# An antibody Fv against a Bacteroidota phosphopantetheine-binding protein

The target is a phosphopantetheine-binding protein from Bacteroidota, or possibly one domain of it. Its site combines acidic loops with a helical surface carrying both hydrophobic and charged side chains.

Target sequence: MNETELKKIILQSLKKVAPDTNPEILQAGDKIREKLDMDSFDALRFIVELNEKTGVDIPEEDYWKIVTLKDLMHYIMKK

Starting Fv: VH: QVQLVQSGAEVKKPGASVKVSCKASGYTITDDGINWVRQAPGQGLEWMGWILPELGKTNYAQKVQGRVTMTADTSTSTAYMDLRSLRSDDTAVYYCARLEASTPDSDNWVWGQGTTVTVSS VL: DIVMTQTPLSLSVTPGQPASISCKSSQSPSYNDANISLYWYLQKPGQPPQLLIYKASNRASGVPDRFSGSGSGTDFTLKISRVEAEDVGIYYCMQTLNDPVTFGQGTKVEIK

Co-folded model of the target and the binder:
Amino acid sequence: MNETELKKIILQSLKKVAPDTNPEILQAGDKIREKLDMDSFDALRFIVELNEKTGVDIPEEDYWKIVTLKDLMHYIMKK
Amino acid sequence: QVQLVQSGAEVKKPGASVKVSCKASGYTITDDGINWVRQAPGQGLEWMGWILPELGKTNYAQKVQGRVTMTADTSTSTAYMDLRSLRSDDTAVYYCARLEASTPDSDNWVWGQGTTVTVSS
Amino acid sequence: DIVMTQTPLSLSVTPGQPASISCKSSQSPSYNDANISLYWYLQKPGQPPQLLIYKASNRASGVPDRFSGSGSGTDFTLKISRVEAEDVGIYYCMQTLNDPVTFGQGTKVEIK
Repeated sequence: MNETELKKIILQSLKKVAPDTNPEILQAGDKIREKLDMDSFDALRFIVELNEKTGVDIPEEDYWKIVTLKDLMHYIMKK
Repeated sequence: QVQLVQSGAEVKKPGASVKVSCKASGYTITDDGINWVRQAPGQGLEWMGWILPELGKTNYAQKVQGRVTMTADTSTSTAYMDLRSLRSDDTAVYYCARLEASTPDSDNWVWGQGTTVTVSS
Repeated sequence: DIVMTQTPLSLSVTPGQPASISCKSSQSPSYNDANISLYWYLQKPGQPPQLLIYKASNRASGVPDRFSGSGSGTDFTLKISRVEAEDVGIYYCMQTLNDPVTFGQGTKVEIK
């Protein structure tokens, strides 16, 4: 999976779990949850959706490593 | 239509345990959190925790941490709340609820009918 | 924890008159006010809570238009433009931005 395909999956997953938002506004350094104003359930649903779409399980101890779009993409690409 | 149907009333002695069930109908419990909220007689609403059934992840309110276990069986669309070492101040109505849904339609914010748990000696 | 404080705790209203309930949070239930994780519930006697308002200002399906929610930051208001007998019960605000999920103390609305 290349970076362009992964970004598309992340944005689609965000739109699915937070349909009131516009994930297209995210830039690489943006803090995803804060920029899109996601609550704790939105954030967890996003992790579930990413697991389904990418096969990558993100344990709770790693949530601090996936705060920005750039960090999340880097995390998934390393797996 | 989505419903959460809970198990019946329980009377327990201090030190015992209670396990309340919450069966979803009209959908399969998967990626939405199931929250547990209790209400002591004449009191307000108190959040106890949630479970995310697909992952088995939980988060418990500090007041009940160590005494509560929340589980789910996705094959039967049923969530469970097990509260141990019961005390008289655990007397309450216990609700399961979807406190948030992925869509704006209020049909997805649903509460179970409640389960009365009475703890008395 | 985000502490939710409701005022008044009790409200006695003449039928057909307006009512207003305040909910103040110890910190905003939103990062930037774009999607406010604040909800209003009515609990009628002997029933589970039922949703009135989601995301601070949106009426849930089937909720009469005499109910409205407003506010931002840490200050939120539920208004009932004309209180009816069926509106009797306890009203709660709730936030879900951060765990623990927290509720206001409740506001009991009665008809006088």

Every structure and outcome here reflects a prediction model's view of the interface, not an experiment. HC and LC mark the binder's heavy and light chains, each numbered sequentially rather than by an antibody scheme. Each mutant is made from, and compared with, the best design so far, called the incumbent.

At the start, CDR-L1 surrounds target Asp37, and CDR-L3 hydrogen-bonds to target Arg33, Asp39 and Ser40. Both chains enclose target Phe41, while CDR-H2 covers target Leu44 and Val48.

## The light-chain loops and the heavy-chain rim

The predicted outcome of HC A101I with LC T96S is a loss of target engagement. In the incumbent, HC Ala101 grazes target Arg45, while LC Thr96 hydrogen-bonds to target Asp39 and Ser40 and rests against Phe41. The mutant cannot be placed reliably. Serine keeps the hydroxyl but lacks a methyl that may help packing, and isoleucine adds bulk, so either could be responsible.

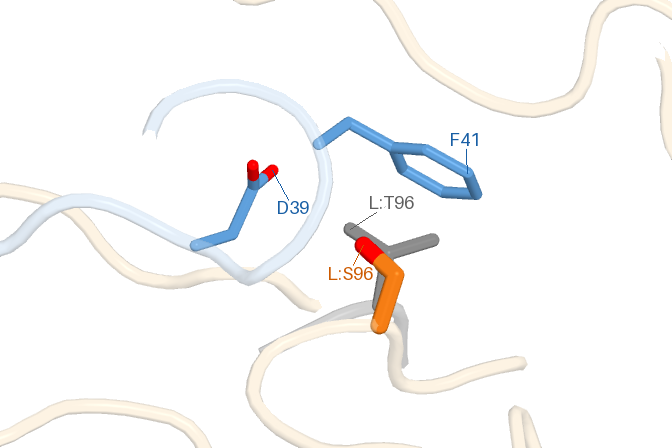
LC T96S beside target Asp39 and Phe41, with the old side chain gray, the new one orange and target residues blue. In every panel, a dashed line is a polar contact in that particular model; the text counts only contacts that most of the models share.

The mutant carrying HC K57L and LC Y31F is predicted to bind far worse than the incumbent. HC Lys57 only brushes target Glu60 and Tyr63, whereas LC Tyr31 lies against target Arg33, Glu34 and Asp37. No dependable complex emerges, leaving the effects of the lost charge and the lost hydroxyl unresolved.

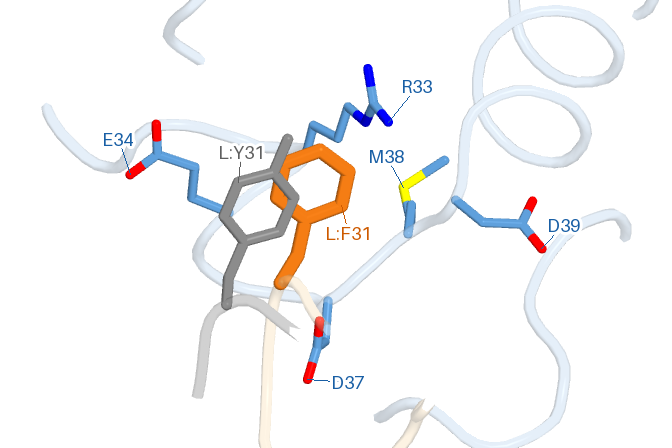
LC Y31F laid onto the incumbent's pose, near target Arg33, Glu34 and Asp37.

Applied together, HC D32P and LC S37V are predicted to be highly detrimental to binding. The original residues make only glancing contact, with target Arg45 and Asp39 respectively, which does not explain why the mutant has no convincing placement. Proline's restricted backbone or valine's branching might alter a loop's shape.

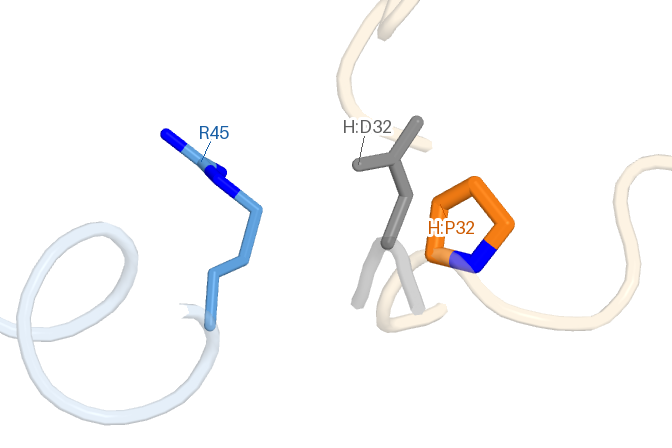
HC D32P laid onto the incumbent's pose, beside target Arg45.

The computed binding call for LC L97Q with LC V101L is a loss. LC Leu97 sits against target Asp39 and uses its backbone to bond with target Arg33 and Ser40, while LC Val101 touches target Phe41. The mutant's position is uncertain. Greater polarity at the first site or crowding at the second could disturb CDR-L3.

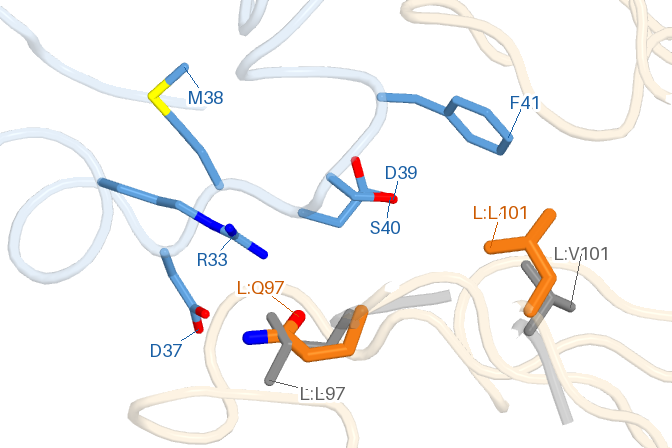
LC L97Q and V101L with target Arg33, Asp39, Ser40 and Phe41.

Our model estimates that LC Y31F with LC N32S sharply diminishes binding. LC Asn32 normally hydrogen-bonds to the backbone of target Glu34 and Lys35, next to the ring of LC Tyr31. Serine may be too short for those bonds, but without a trustworthy mutant structure or a single mutation this remains an inference.

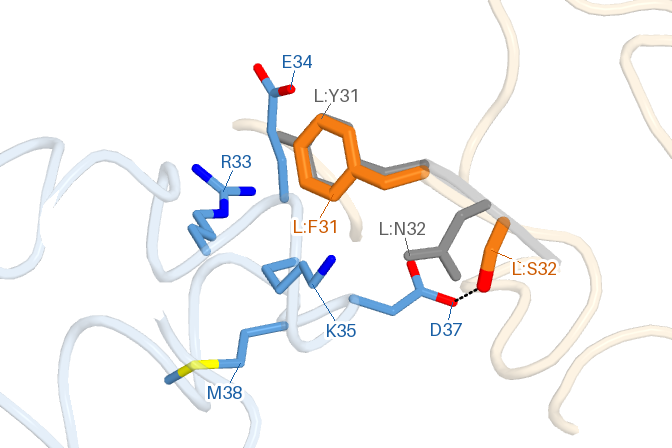
LC Y31F and N32S near target Arg33, Glu34, Lys35 and Asp37.

## CDR-H3 and the acidic patch around target Asp37

For HC E100D, the predicted outcome is essentially no change in engagement. HC Glu100 forms a salt bridge with target Arg45 and touches Phe41, but lies near the like charges of target Asp39 and Asp42. The shorter aspartate keeps the bridge and sheds both the packing and the close like charges, effects that plausibly cancel. The incumbent keeps glutamate.

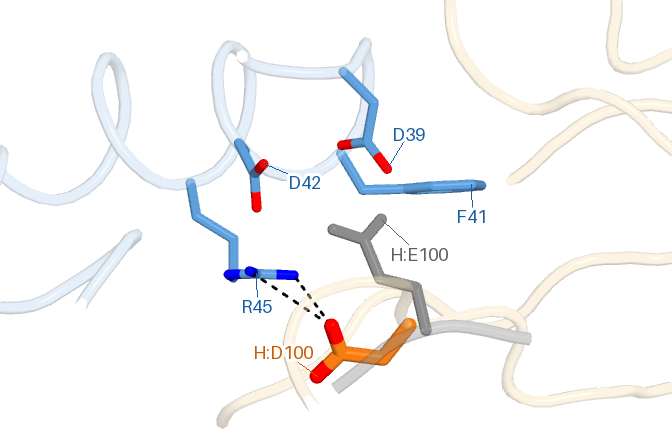
HC E100D among target Asp39, Phe41, Asp42 and Arg45.

With LC A34G and LC N98G, modelled binding is judged far worse than the incumbent's. The backbone of LC Ala34 bonds to target Asp37, and the side chain of LC Asn98 to target Arg33. The model settles on no clear arrangement for the mutant. Glycine cannot supply the side-chain bond and may also loosen either loop.

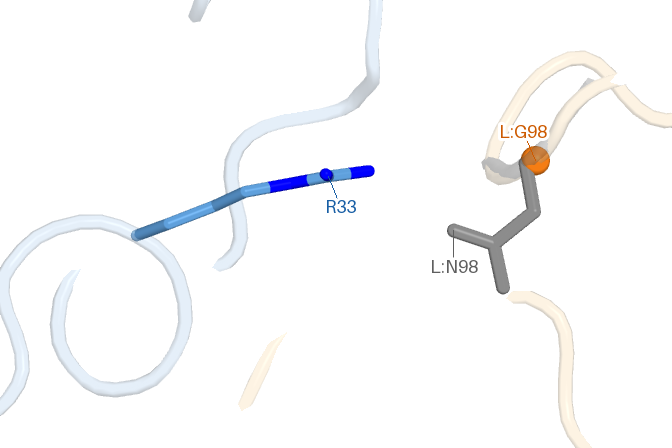
LC N98G laid onto the incumbent's pose, beside target Arg33.

On its own, LC S30N is predicted to be severely detrimental to binding. LC Ser30 hydrogen-bonds to target Asp37, alongside a series of CDR-L1 backbone groups. With asparagine, the Fv no longer docks convincingly. A small hydroxyl probably fits this tight network where a longer amide does not.

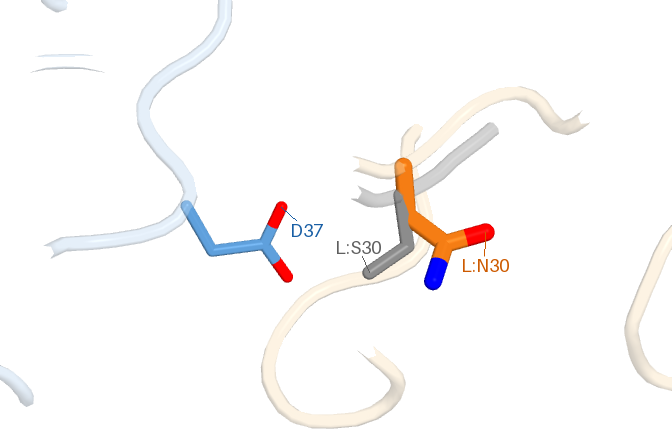
LC S30N beside target Asp37.

The computed binding call for HC S102R with HC D107N is a gain. HC Ser102 merely skims target Pro19 and Arg45, whereas arginine lies against target Ala18 and Asp42 and forms salt bridges with Asp20 and Asp42. HC position 107 has no steady target contact before or after. Elsewhere, HC Glu100 loses its bridge to target Arg45, and LC Asn32 its bond to target Lys35. A long cation reaching between acidic residues is the likelier explanation, although neither mutation is tested alone. This mutant becomes the incumbent.

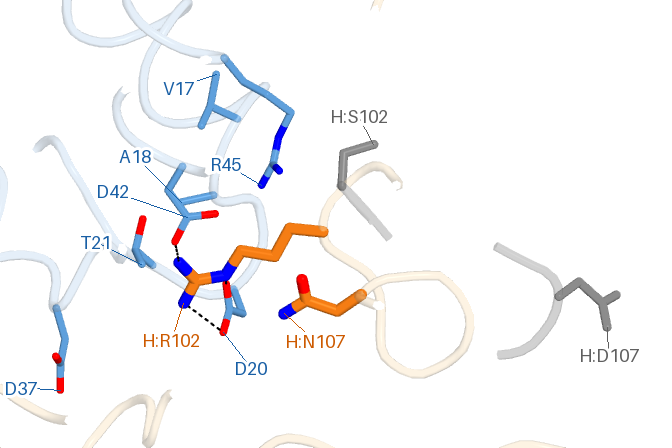
HC S102R and D107N, with target Ala18, Asp20, Asp42 and Arg45.

Our model estimates that LC S30Y diminishes binding. Serine's hydrogen bond to target Asp37 gives way to a marginal contact. As with asparagine, a larger polar side chain seems unable to reproduce the geometry, and serine stays.

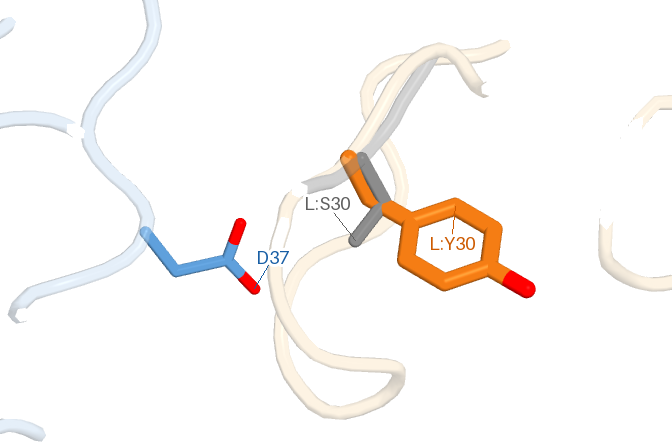
LC S30Y beside target Asp37.

## The heavy chain along the target helix

The predicted outcome of HC E54R is improved engagement. HC Glu54 sits close to target Glu52, placing two negative charges together. Arginine removes that pairing and rests on target Val48, so both charge and packing may contribute. HC Glu100 regains its bridge to target Arg45 and HC Thr103 meets target Pro19, although HC Trp50 loses contact with target Phe41. The mutation is carried forward.

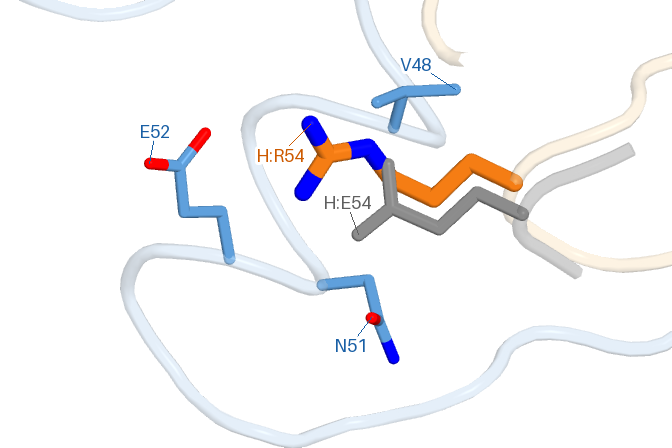
HC E54R with target Val48, Asn51 and Glu52.

Set against this incumbent, HC A101I alone is predicted to bind far worse. Alanine scarcely reaches target Arg45, yet isoleucine leaves the complex without a reliable structure. Together with the earlier paired mutant, this suggests that CDR-H3 has little room here for a bulky, branched residue.

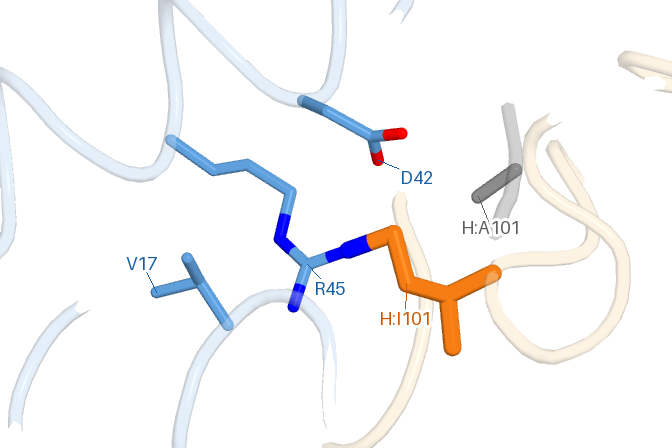
HC A101I near target Val17, Asp42 and Arg45.

## CDR-L1 and the helix-facing loops

In combination, LC N35K and LC S37N are expected to be strongly detrimental to binding. LC Lys35 gains a salt bridge with target Asp42 but loses asparagine's bond to the backbone of target Asp37. LC Asn37 touches target Asp39 without the hydrogen bond that serine makes in the current incumbent. HC Arg102 also loses its bond to target Leu36 and its packing against Asp42, and HC Thr103 leaves target Pro19. The lysine may compete with HC Arg102 for the same acidic patch.

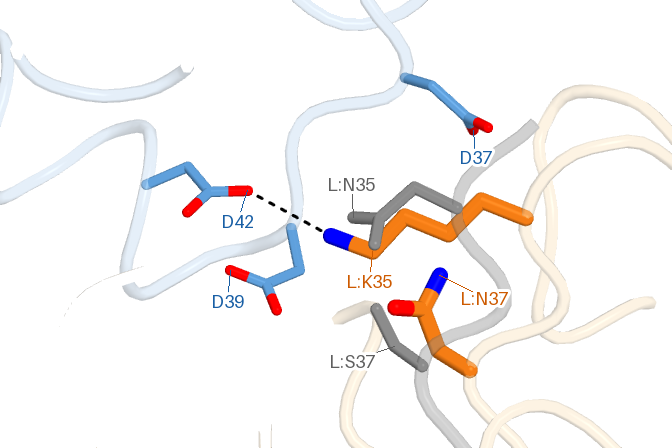
LC N35K and S37N with target Asp37, Asp39 and Asp42.

The computed binding call for HC L55I with LC Y31T is a large loss. HC Leu55 fits against target Val48 and Asn51, which isoleucine hardly reaches. LC Thr31 adds hydrogen bonds to target Glu34 and Asp37 but gives up the ring's packing against Arg33 and Asp37. HC Trp109 gains contact with target Phe41, while the HC Glu100 salt bridge, the HC Thr103 contact and the LC Asn32 backbone bond to target Asp37 disappear. The new bonds apparently cannot offset a poorer fit, though the blame cannot be assigned to one mutation.

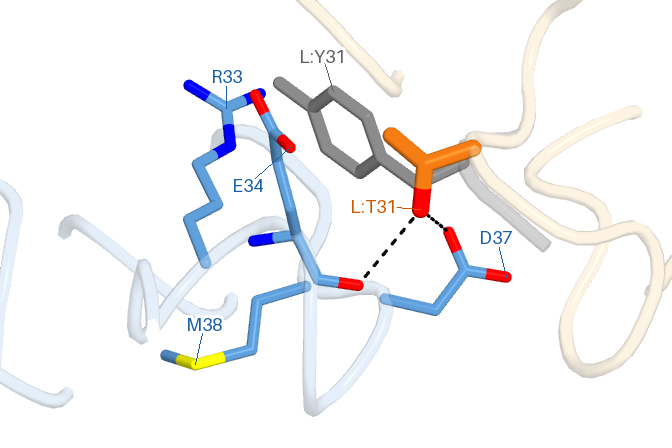
LC Y31T with target Arg33, Glu34, Asp37 and Met38.

Our model estimates that HC D31Y with LC Y31F boosts binding. Where HC Asp31 only grazes target Arg45 and Val48, tyrosine lies against both and hydrogen-bonds to target Glu49. LC Phe31 preserves the contacts of LC Tyr31, suggesting that the hydroxyl is dispensable and that the earlier losses involving Y31F may stem from its partner mutations. The contacts point to HC Tyr31 as the source of the gain, but no mutant isolates it. Both mutations are kept.

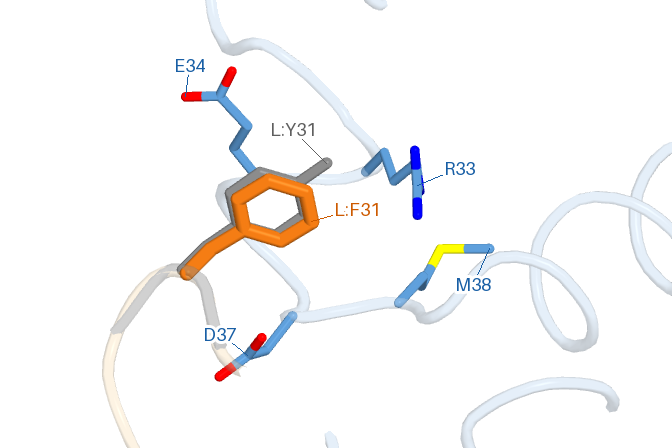
LC Y31F with target Arg33, Glu34, Asp37 and Met38.

## The whole interface

The best design in the series carries HC D31Y, E54R, S102R and D107N, plus LC Y31F. It is predicted to bind far better than the start, with a confidently modelled interface.

Final Fv: VH: QVQLVQSGAEVKKPGASVKVSCKASGYTITYDGINWVRQAPGQGLEWMGWILPRLGKTNYAQKVQGRVTMTADTSTSTAYMDLRSLRSDDTAVYYCARLEARTPDSNNWVWGQGTTVTVSS VL: DIVMTQTPLSLSVTPGQPASISCKSSQSPSFNDANISLYWYLQKPGQPPQLLIYKASNRASGVPDRFSGSGSGTDFTLKISRVEAEDVGIYYCMQTLNDPVTFGQGTKVEIK

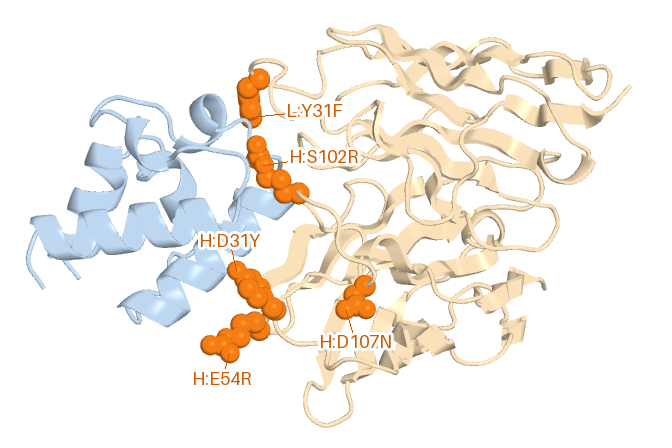
The final complex, with the target pale blue, the binder pale orange and side chains that differ from the start as orange spheres.

On the light chain, the predictions favor a precise polar fit around target Asp37: a small hydroxyl at LC Ser30, an aromatic ring at LC position 31, and the amides of LC Asn32 and Asn35. They also favor retaining LC Thr96, Leu97, Asn98 and Val101 against target Arg33 and Asp39 through Phe41.

On the heavy chain, the preferred design covers the target helix with the aromatic and aliphatic side chains of HC Tyr31, Trp50, Leu52 and Leu55. It also sets long cations against target acids, with HC Arg102 bridging Asp20 and Asp42 and, in the final model, HC Arg54 bridging Glu52.

The predictions argue against larger residues at LC position 30, bulk at HC position 101 and an acid at HC position 54. Less certainly, the paired mutants caution against glycine or proline substitutions in the contact loops, and against adding a salt bridge or hydrogen bond at the expense of the existing fit.